The target is a DUF1353 domain-containing protein, or possibly one domain of it: MARILTKLINVDIDYAYSQIHEPFVVQLDELKKAGLADTITIPAGFVHDYESVPLFKGTSKTGGVVHDYLCRADSVPLVTKKLAADCYFEVMESSDQTKATGKLQLARFWLRRWAKYVVVVVAPGYFHKHKVLATYEEMAG

The starting binder is an antibody Fv: VH: QVQLVQSGAEVKKPGASVKVSCKASGYISSIQAIHWVRQAPGQGLEWMGYIYPRTGYTKYNEKFKGKATMTSDTSASTAYMELSSLRSDDTAVYYCARSALFTSFLIAYWGQGTTVTVSS VL: DIVMTQSPSTLSASVGDRVTITCKASQSIYKQLAWYQQKPGKAPKLLISDASRLRSGVPSRFSGSGSGTEFTLTISSLQPDDFATYFCQQYLTSQPTFGQGTKLEIK

The site consists mostly of strands and loops. CDR-H1 and CDR-H2 meet target strand residues between V11 and Q19, CDR-H3 pairs its backbone with target G45 and V47, and the VL loops gather around target P23, T41, P43 and A44. Binder positions are marked VH or VL and numbered sequentially along each chain. All structures and binding effects here come from computation, not measurement.

## Variant 1: VH 103 and 104

Benchmarked against the starting design, our first running best, T to Q at VH position 103 with S to Y at VH position 104 ranks far lower for predicted binding. In CDR-H3, the threonine hydrogen-bonds to target R72 and the serine fits against target G45. The variant has no reliable pose, though tyrosine plausibly crowds this close backbone pairing.

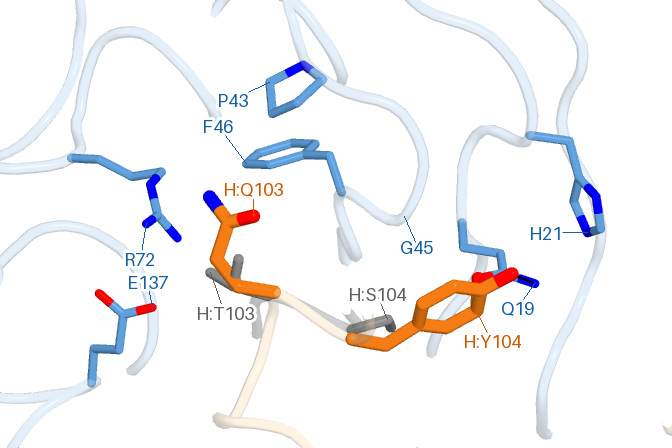
VH S104Y and T103Q near target G45, F46 and R72, with old side chains gray, new ones orange and target residues blue. Each close-up shows one of several predicted models, with close polar atoms joined by dashes; the description keeps to bonds found in a majority of the models.

## Variant 2: VH 106 and VL 30

Pairing L to F at VH position 106 with Y to A at VL position 30 is predicted to be a strongly affinity-reducing change. The leucine has no lasting target contact, while the CDR-L1 tyrosine lies against target T41 and hydrogen-bonds to it. Losing its ring and hydroxyl may be costly, but the new pose is uncertain and either substitution could be responsible.

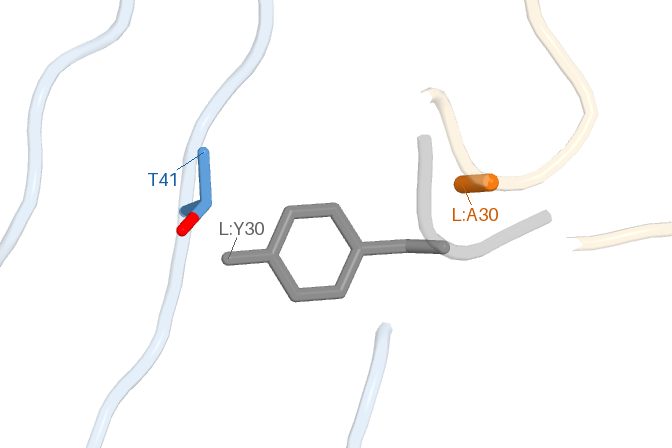
VL Y30A beside target T41.

## Variant 3: VH 101 and VL 50

If the binder undergoes L to F at VH position 101 and D to E at VL position 50, its complex is expected to form much less readily. The leucine only grazes target V47, and the CDR-L2 aspartate sits against the similarly charged target D74. Glutamate keeps that charge on a longer arm, but without a dependable pose the cause stays open.

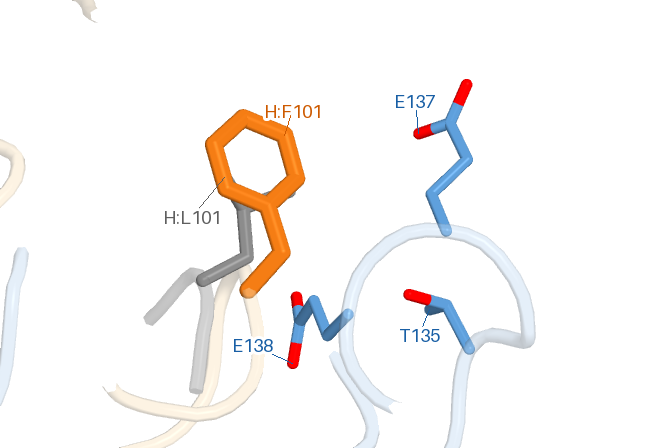
VH L101F, laid onto the earlier pose, near target T135, E137 and E138.

## Variant 4: VH 101 and VL 30

The variant with L to N at VH position 101 and Y to H at VL position 30 is predicted to lose a great deal of affinity. It cannot be placed with confidence. Histidine may be too short to reproduce the tyrosine's hold on target T41, although the polar asparagine in CDR-H3 could also contribute.

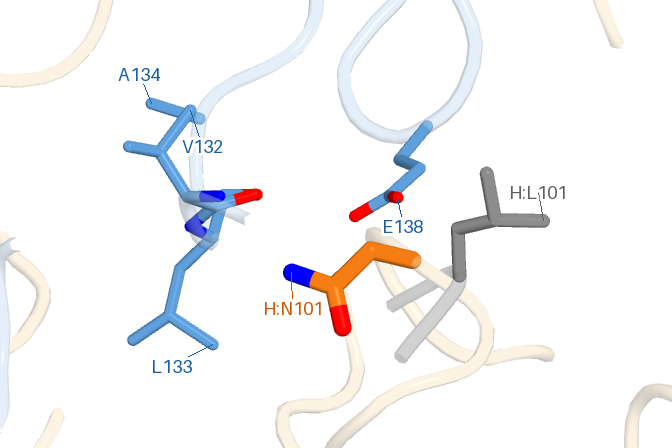
VH L101N, laid onto the earlier pose, near target L133, A134 and E138.

## Variant 5: VH 31 and 101

Applied to the running best, I to L at VH position 31 with L to F at VH position 101 disfavors modelled binding. The CDR-H1 isoleucine rests against target I13 and Y17. Leucine is similarly hydrophobic but branches differently, so shape may matter, though the pose is unresolved and the phenylalanine is also a suspect.

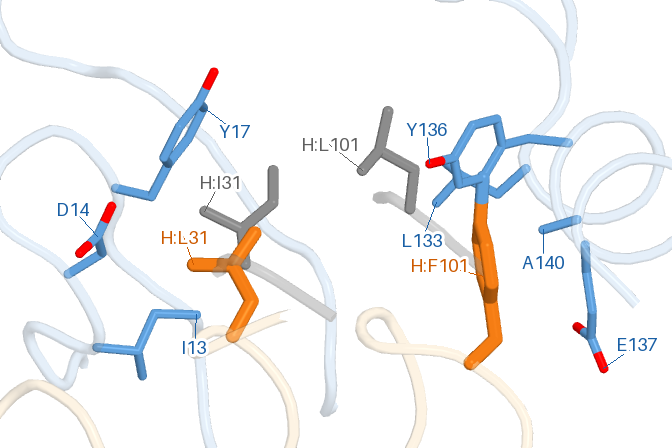
VH I31L and L101F with target I13, Y17, Y136 and E137.

## Variant 6: VL 32 and 93

Compared with the running best, Q to T at VL position 32 with T to V at VL position 93 ranks lower for predicted binding. The new CDR-L1 threonine keeps the glutamine's contact with target P43. In CDR-L3, valine trades a faint touch on target A44 for packing against target P23. These contacts do not explain the decline.

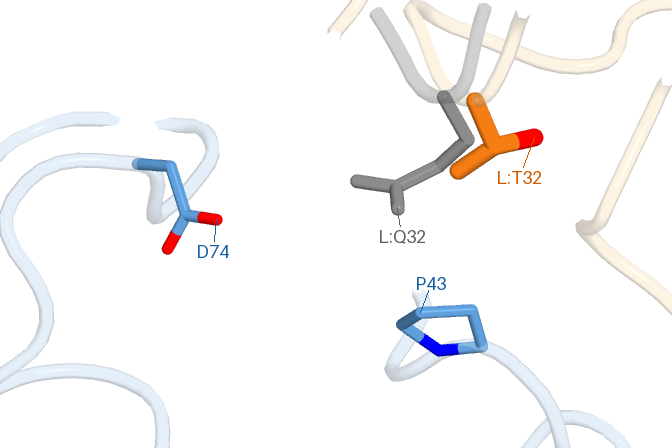
VL Q32T near target P43 and D74.

## Variant 7: VH 101 and 105

In the modelled complex, L to V at VH position 101 with F to N at VH position 105 is a roughly affinity-neutral change. Valine makes no stable target contact. Asparagine replaces the ring's packing on target A44 and G45 with a hydrogen bond to the A44 backbone. VL S94 gains a hydrogen bond to target E22, while VH Y52 loses its bond to target Q19. The exchanges may cancel, and the running best stays.

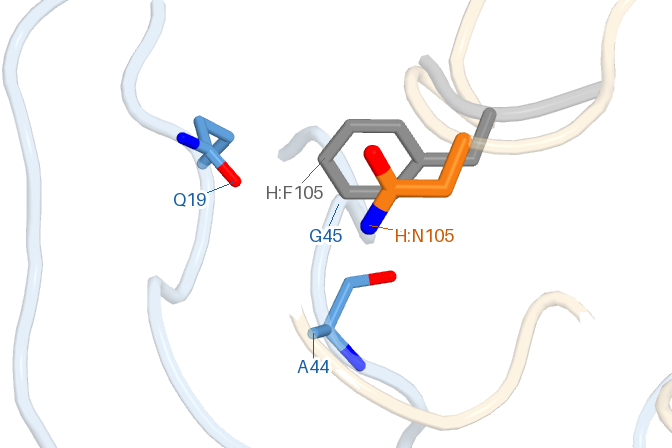
VH F105N near target Q19, A44 and G45.

## Variant 8: VH 104 and 106

With S to E at VH position 104 and L to V at VH position 106, the complex is expected to form far less readily. No trustworthy pose emerges. As with tyrosine earlier, a long, charged glutamate may not fit where serine nestles against target G45, though the valine's effect cannot be separated.

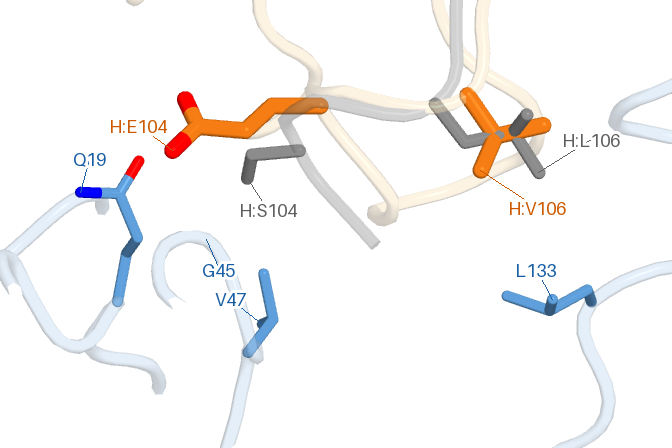
VH S104E and L106V, laid onto the earlier pose, near target Q19, G45 and V47.

## Variant 9: VH 100 and 101

The variant with A to D at VH position 100 and L to K at VH position 101 is predicted to lose affinity. Neither original residue does much at the interface, so lost contacts explain little. The new charges might disturb CDR-H3, but the pose is too uncertain to say.

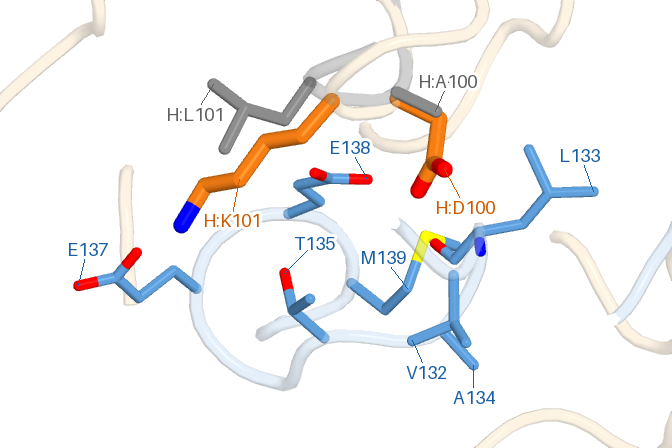
VH A100D and L101K, laid onto the earlier pose, near target L133, E137 and E138.

## Variant 10: VH 100 and 104

Applied to the running best, A to K at VH position 100 with S to T at VH position 104 is computed to be about binding-neutral. Lysine brushes the acidic target residues D74, E137 and E138, and the small threonine preserves the serine's bonds to target G45. The pose shifts, bringing VL D50 against target V76 while VH I31 leaves target I13. Neither substitution is kept.

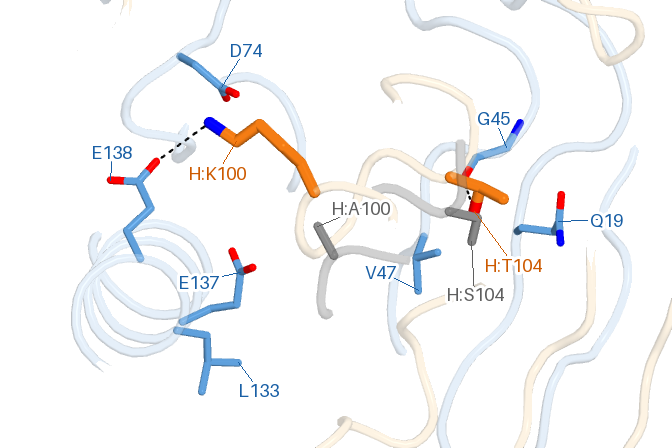
VH A100K and S104T with target G45, D74, E137 and E138.

## Variant 11: VH 108 and VL 92

Benchmarked against the running best, A to G at VH position 108 with L to D at VL position 92 ranks far lower for predicted binding. The alanine has no persistent target contact, but the CDR-L3 leucine lies against target P23 and P43 and pairs its backbone with target A44. The new pose is unreliable, though a carboxylate probably suits those nonpolar prolines poorly, and glycine may loosen CDR-H3.

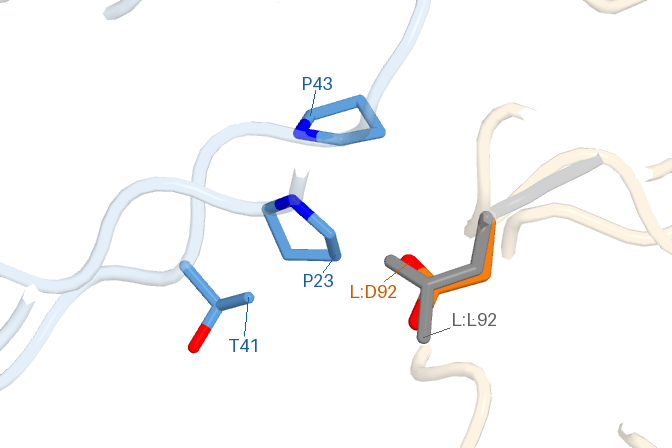
VL L92D, laid onto the earlier pose, near target P23, T41 and P43.

## Variant 12: VL 32

In the modelled complex, Q to F at VL position 32 is an essentially affinity-neutral change. The ring keeps the glutamine's contact with target P43 and also reaches target T41. The added packing brings no clear advantage, and the running best is unchanged.

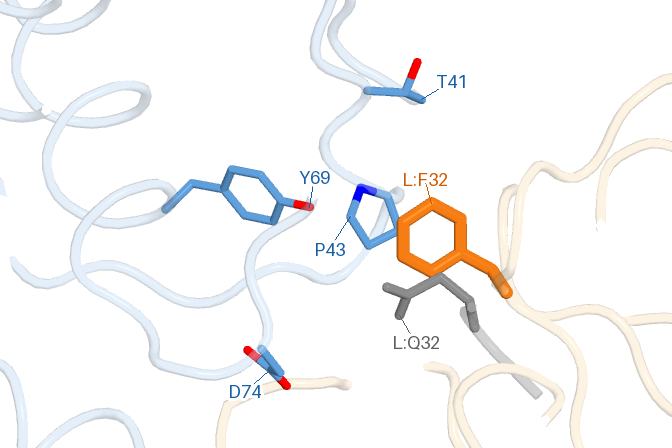
VL Q32F near target T41, P43, Y69 and D74.

## Variant 13: VH 31 and VL 55

If the binder undergoes I to D at VH position 31 and R to V at VL position 55, its complex is expected to form much less readily. The CDR-L2 arginine only skims target A134. No pose is convincing, but aspartate would put a charge where isoleucine covers target I13 and Y17, and might repel target D14.

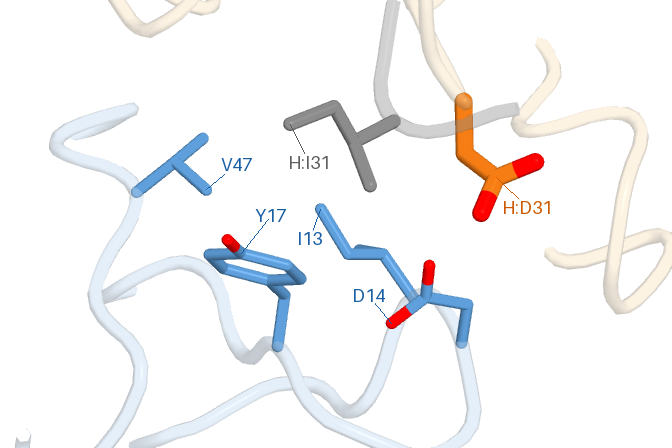
VH I31D, laid onto the earlier pose, near target I13, D14 and Y17.

## Variant 14: VH 103

The variant with T to Y at VH position 103 is predicted to gain affinity. Where threonine hydrogen-bonds to target R72, tyrosine packs against target P43, F46 and D74 and hydrogen-bonds to D74. A ring with a polar tip seems well suited to this partly nonpolar, partly acidic patch. Elsewhere, VH T55 gains a hydrogen bond to the target I13 backbone and VH F102 settles against target R72, while VH I31 leaves target I13 and VH Y52 leaves target Q19. This variant becomes the running best.

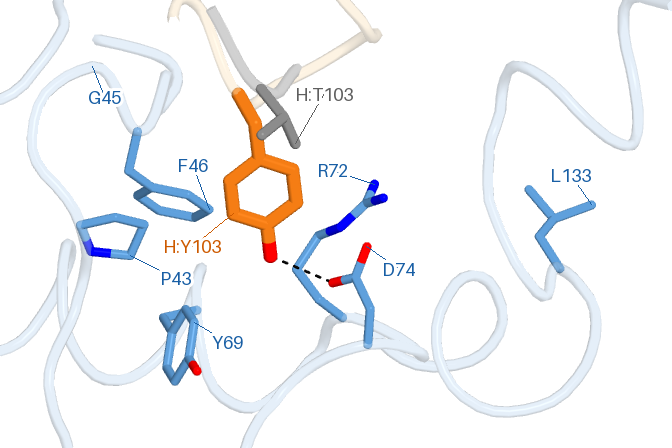
VH T103Y near target P43, F46, R72 and D74.

## Variant 15: VH 108 and VL 32

Applied to the new running best, A to L at VH position 108 with Q to F at VL position 32 favors predicted binding. Leucine reaches target E137, a helix residue that alanine does not engage, and phenylalanine again spans target T41 and P43. VH I31 and Y52 recover their packing, though losses include a salt bridge between VH R54 and target D14. The phenylalanine's earlier neutrality points toward the leucine, but that test lacks VH Y103, so the credit is uncertain. Both substitutions carry forward.

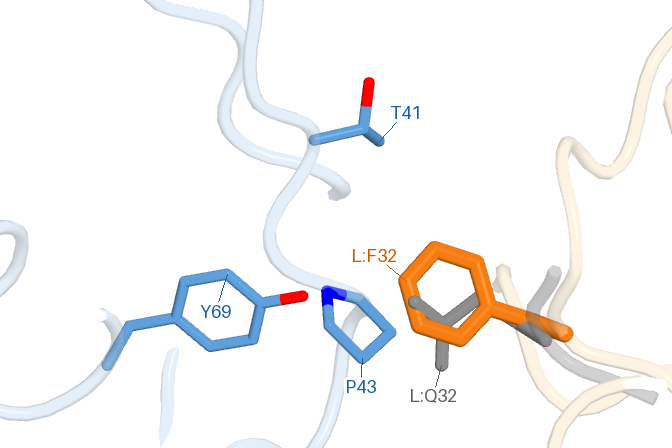
VL Q32F near target T41, P43 and Y69.

## Variant 16: VH 104 and VL 31

Compared with the running best, S to A at VH position 104 with K to H at VL position 31 ranks higher for predicted binding. Alanine loses the serine hydroxyl's bond to target G45 but keeps the backbone pairing and packing. In CDR-L1, histidine stays against target V76 without the lysine's bond to the target D74 backbone. VH Y52 exchanges packing on target Q19 for a hydrogen bond, and VH L101 packs against target Y136. The contacts give no clear cause, and both substitutions are kept.

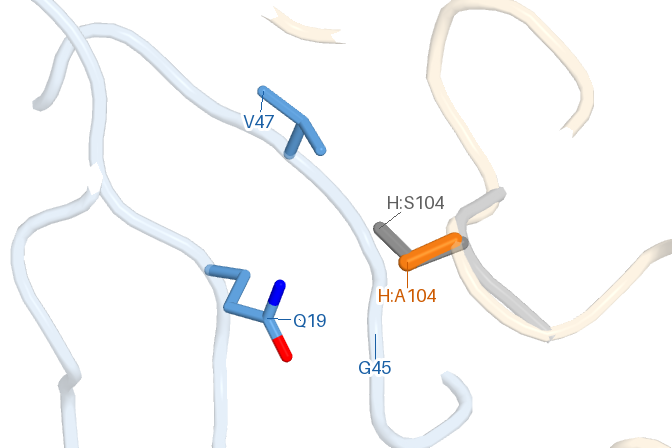
VH S104A near target Q19, G45 and V47.

## The overall best design

Variant 16 is the overall best: VH: QVQLVQSGAEVKKPGASVKVSCKASGYISSIQAIHWVRQAPGQGLEWMGYIYPRTGYTKYNEKFKGKATMTSDTSASTAYMELSSLRSDDTAVYYCARSALFYAFLILYWGQGTTVTVSS VL: DIVMTQSPSTLSASVGDRVTITCKASQSIYHFLAWYQQKPGKAPKLLISDASRLRSGVPSRFSGSGSGTEFTLTISSLQPDDFATYFCQQYLTSQPTFGQGTKLEIK

It carries VH Y103, A104 and L108 with VL H31 and F32. Its interface is confidently modelled, and it ranks far above the start for predicted binding.

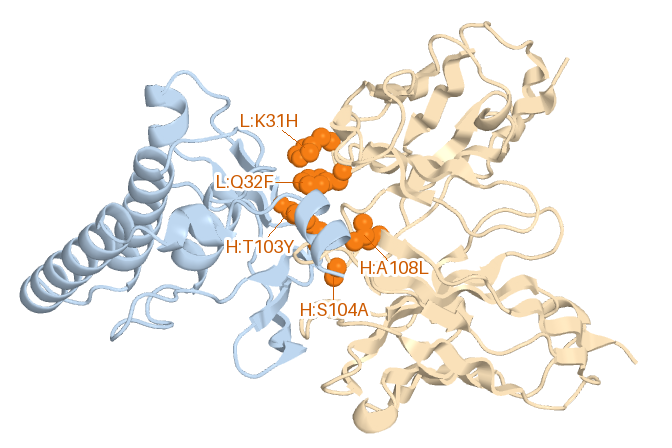
The final complex, with the target pale blue, the binder pale orange and side chains that differ from the start as orange spheres.

## What this target wants

The predictions favor an interface built on backbone pairing: VH F102 with target V47, VH A104 with target G45, and VL L92 with target A44. The clearest side-chain preference is tyrosine at VH 103, facing target P43, F46 and D74. VH 104 appears to need a small residue, with no hydroxyl required. Leucine at VH 108 and rings at VL 31 and 32 belong to favored combinations, though none is shown to help alone.

The cautions are less certain because they come from paired substitutions. The predictions favor keeping isoleucine at VH 31, tyrosine at VL 30 and leucine at VL 92, and no tested replacement at VH 101 accompanies a gain. They argue against large side chains at VH 104 and against acidic residues at the nonpolar contacts made by VH 31 and VL 92.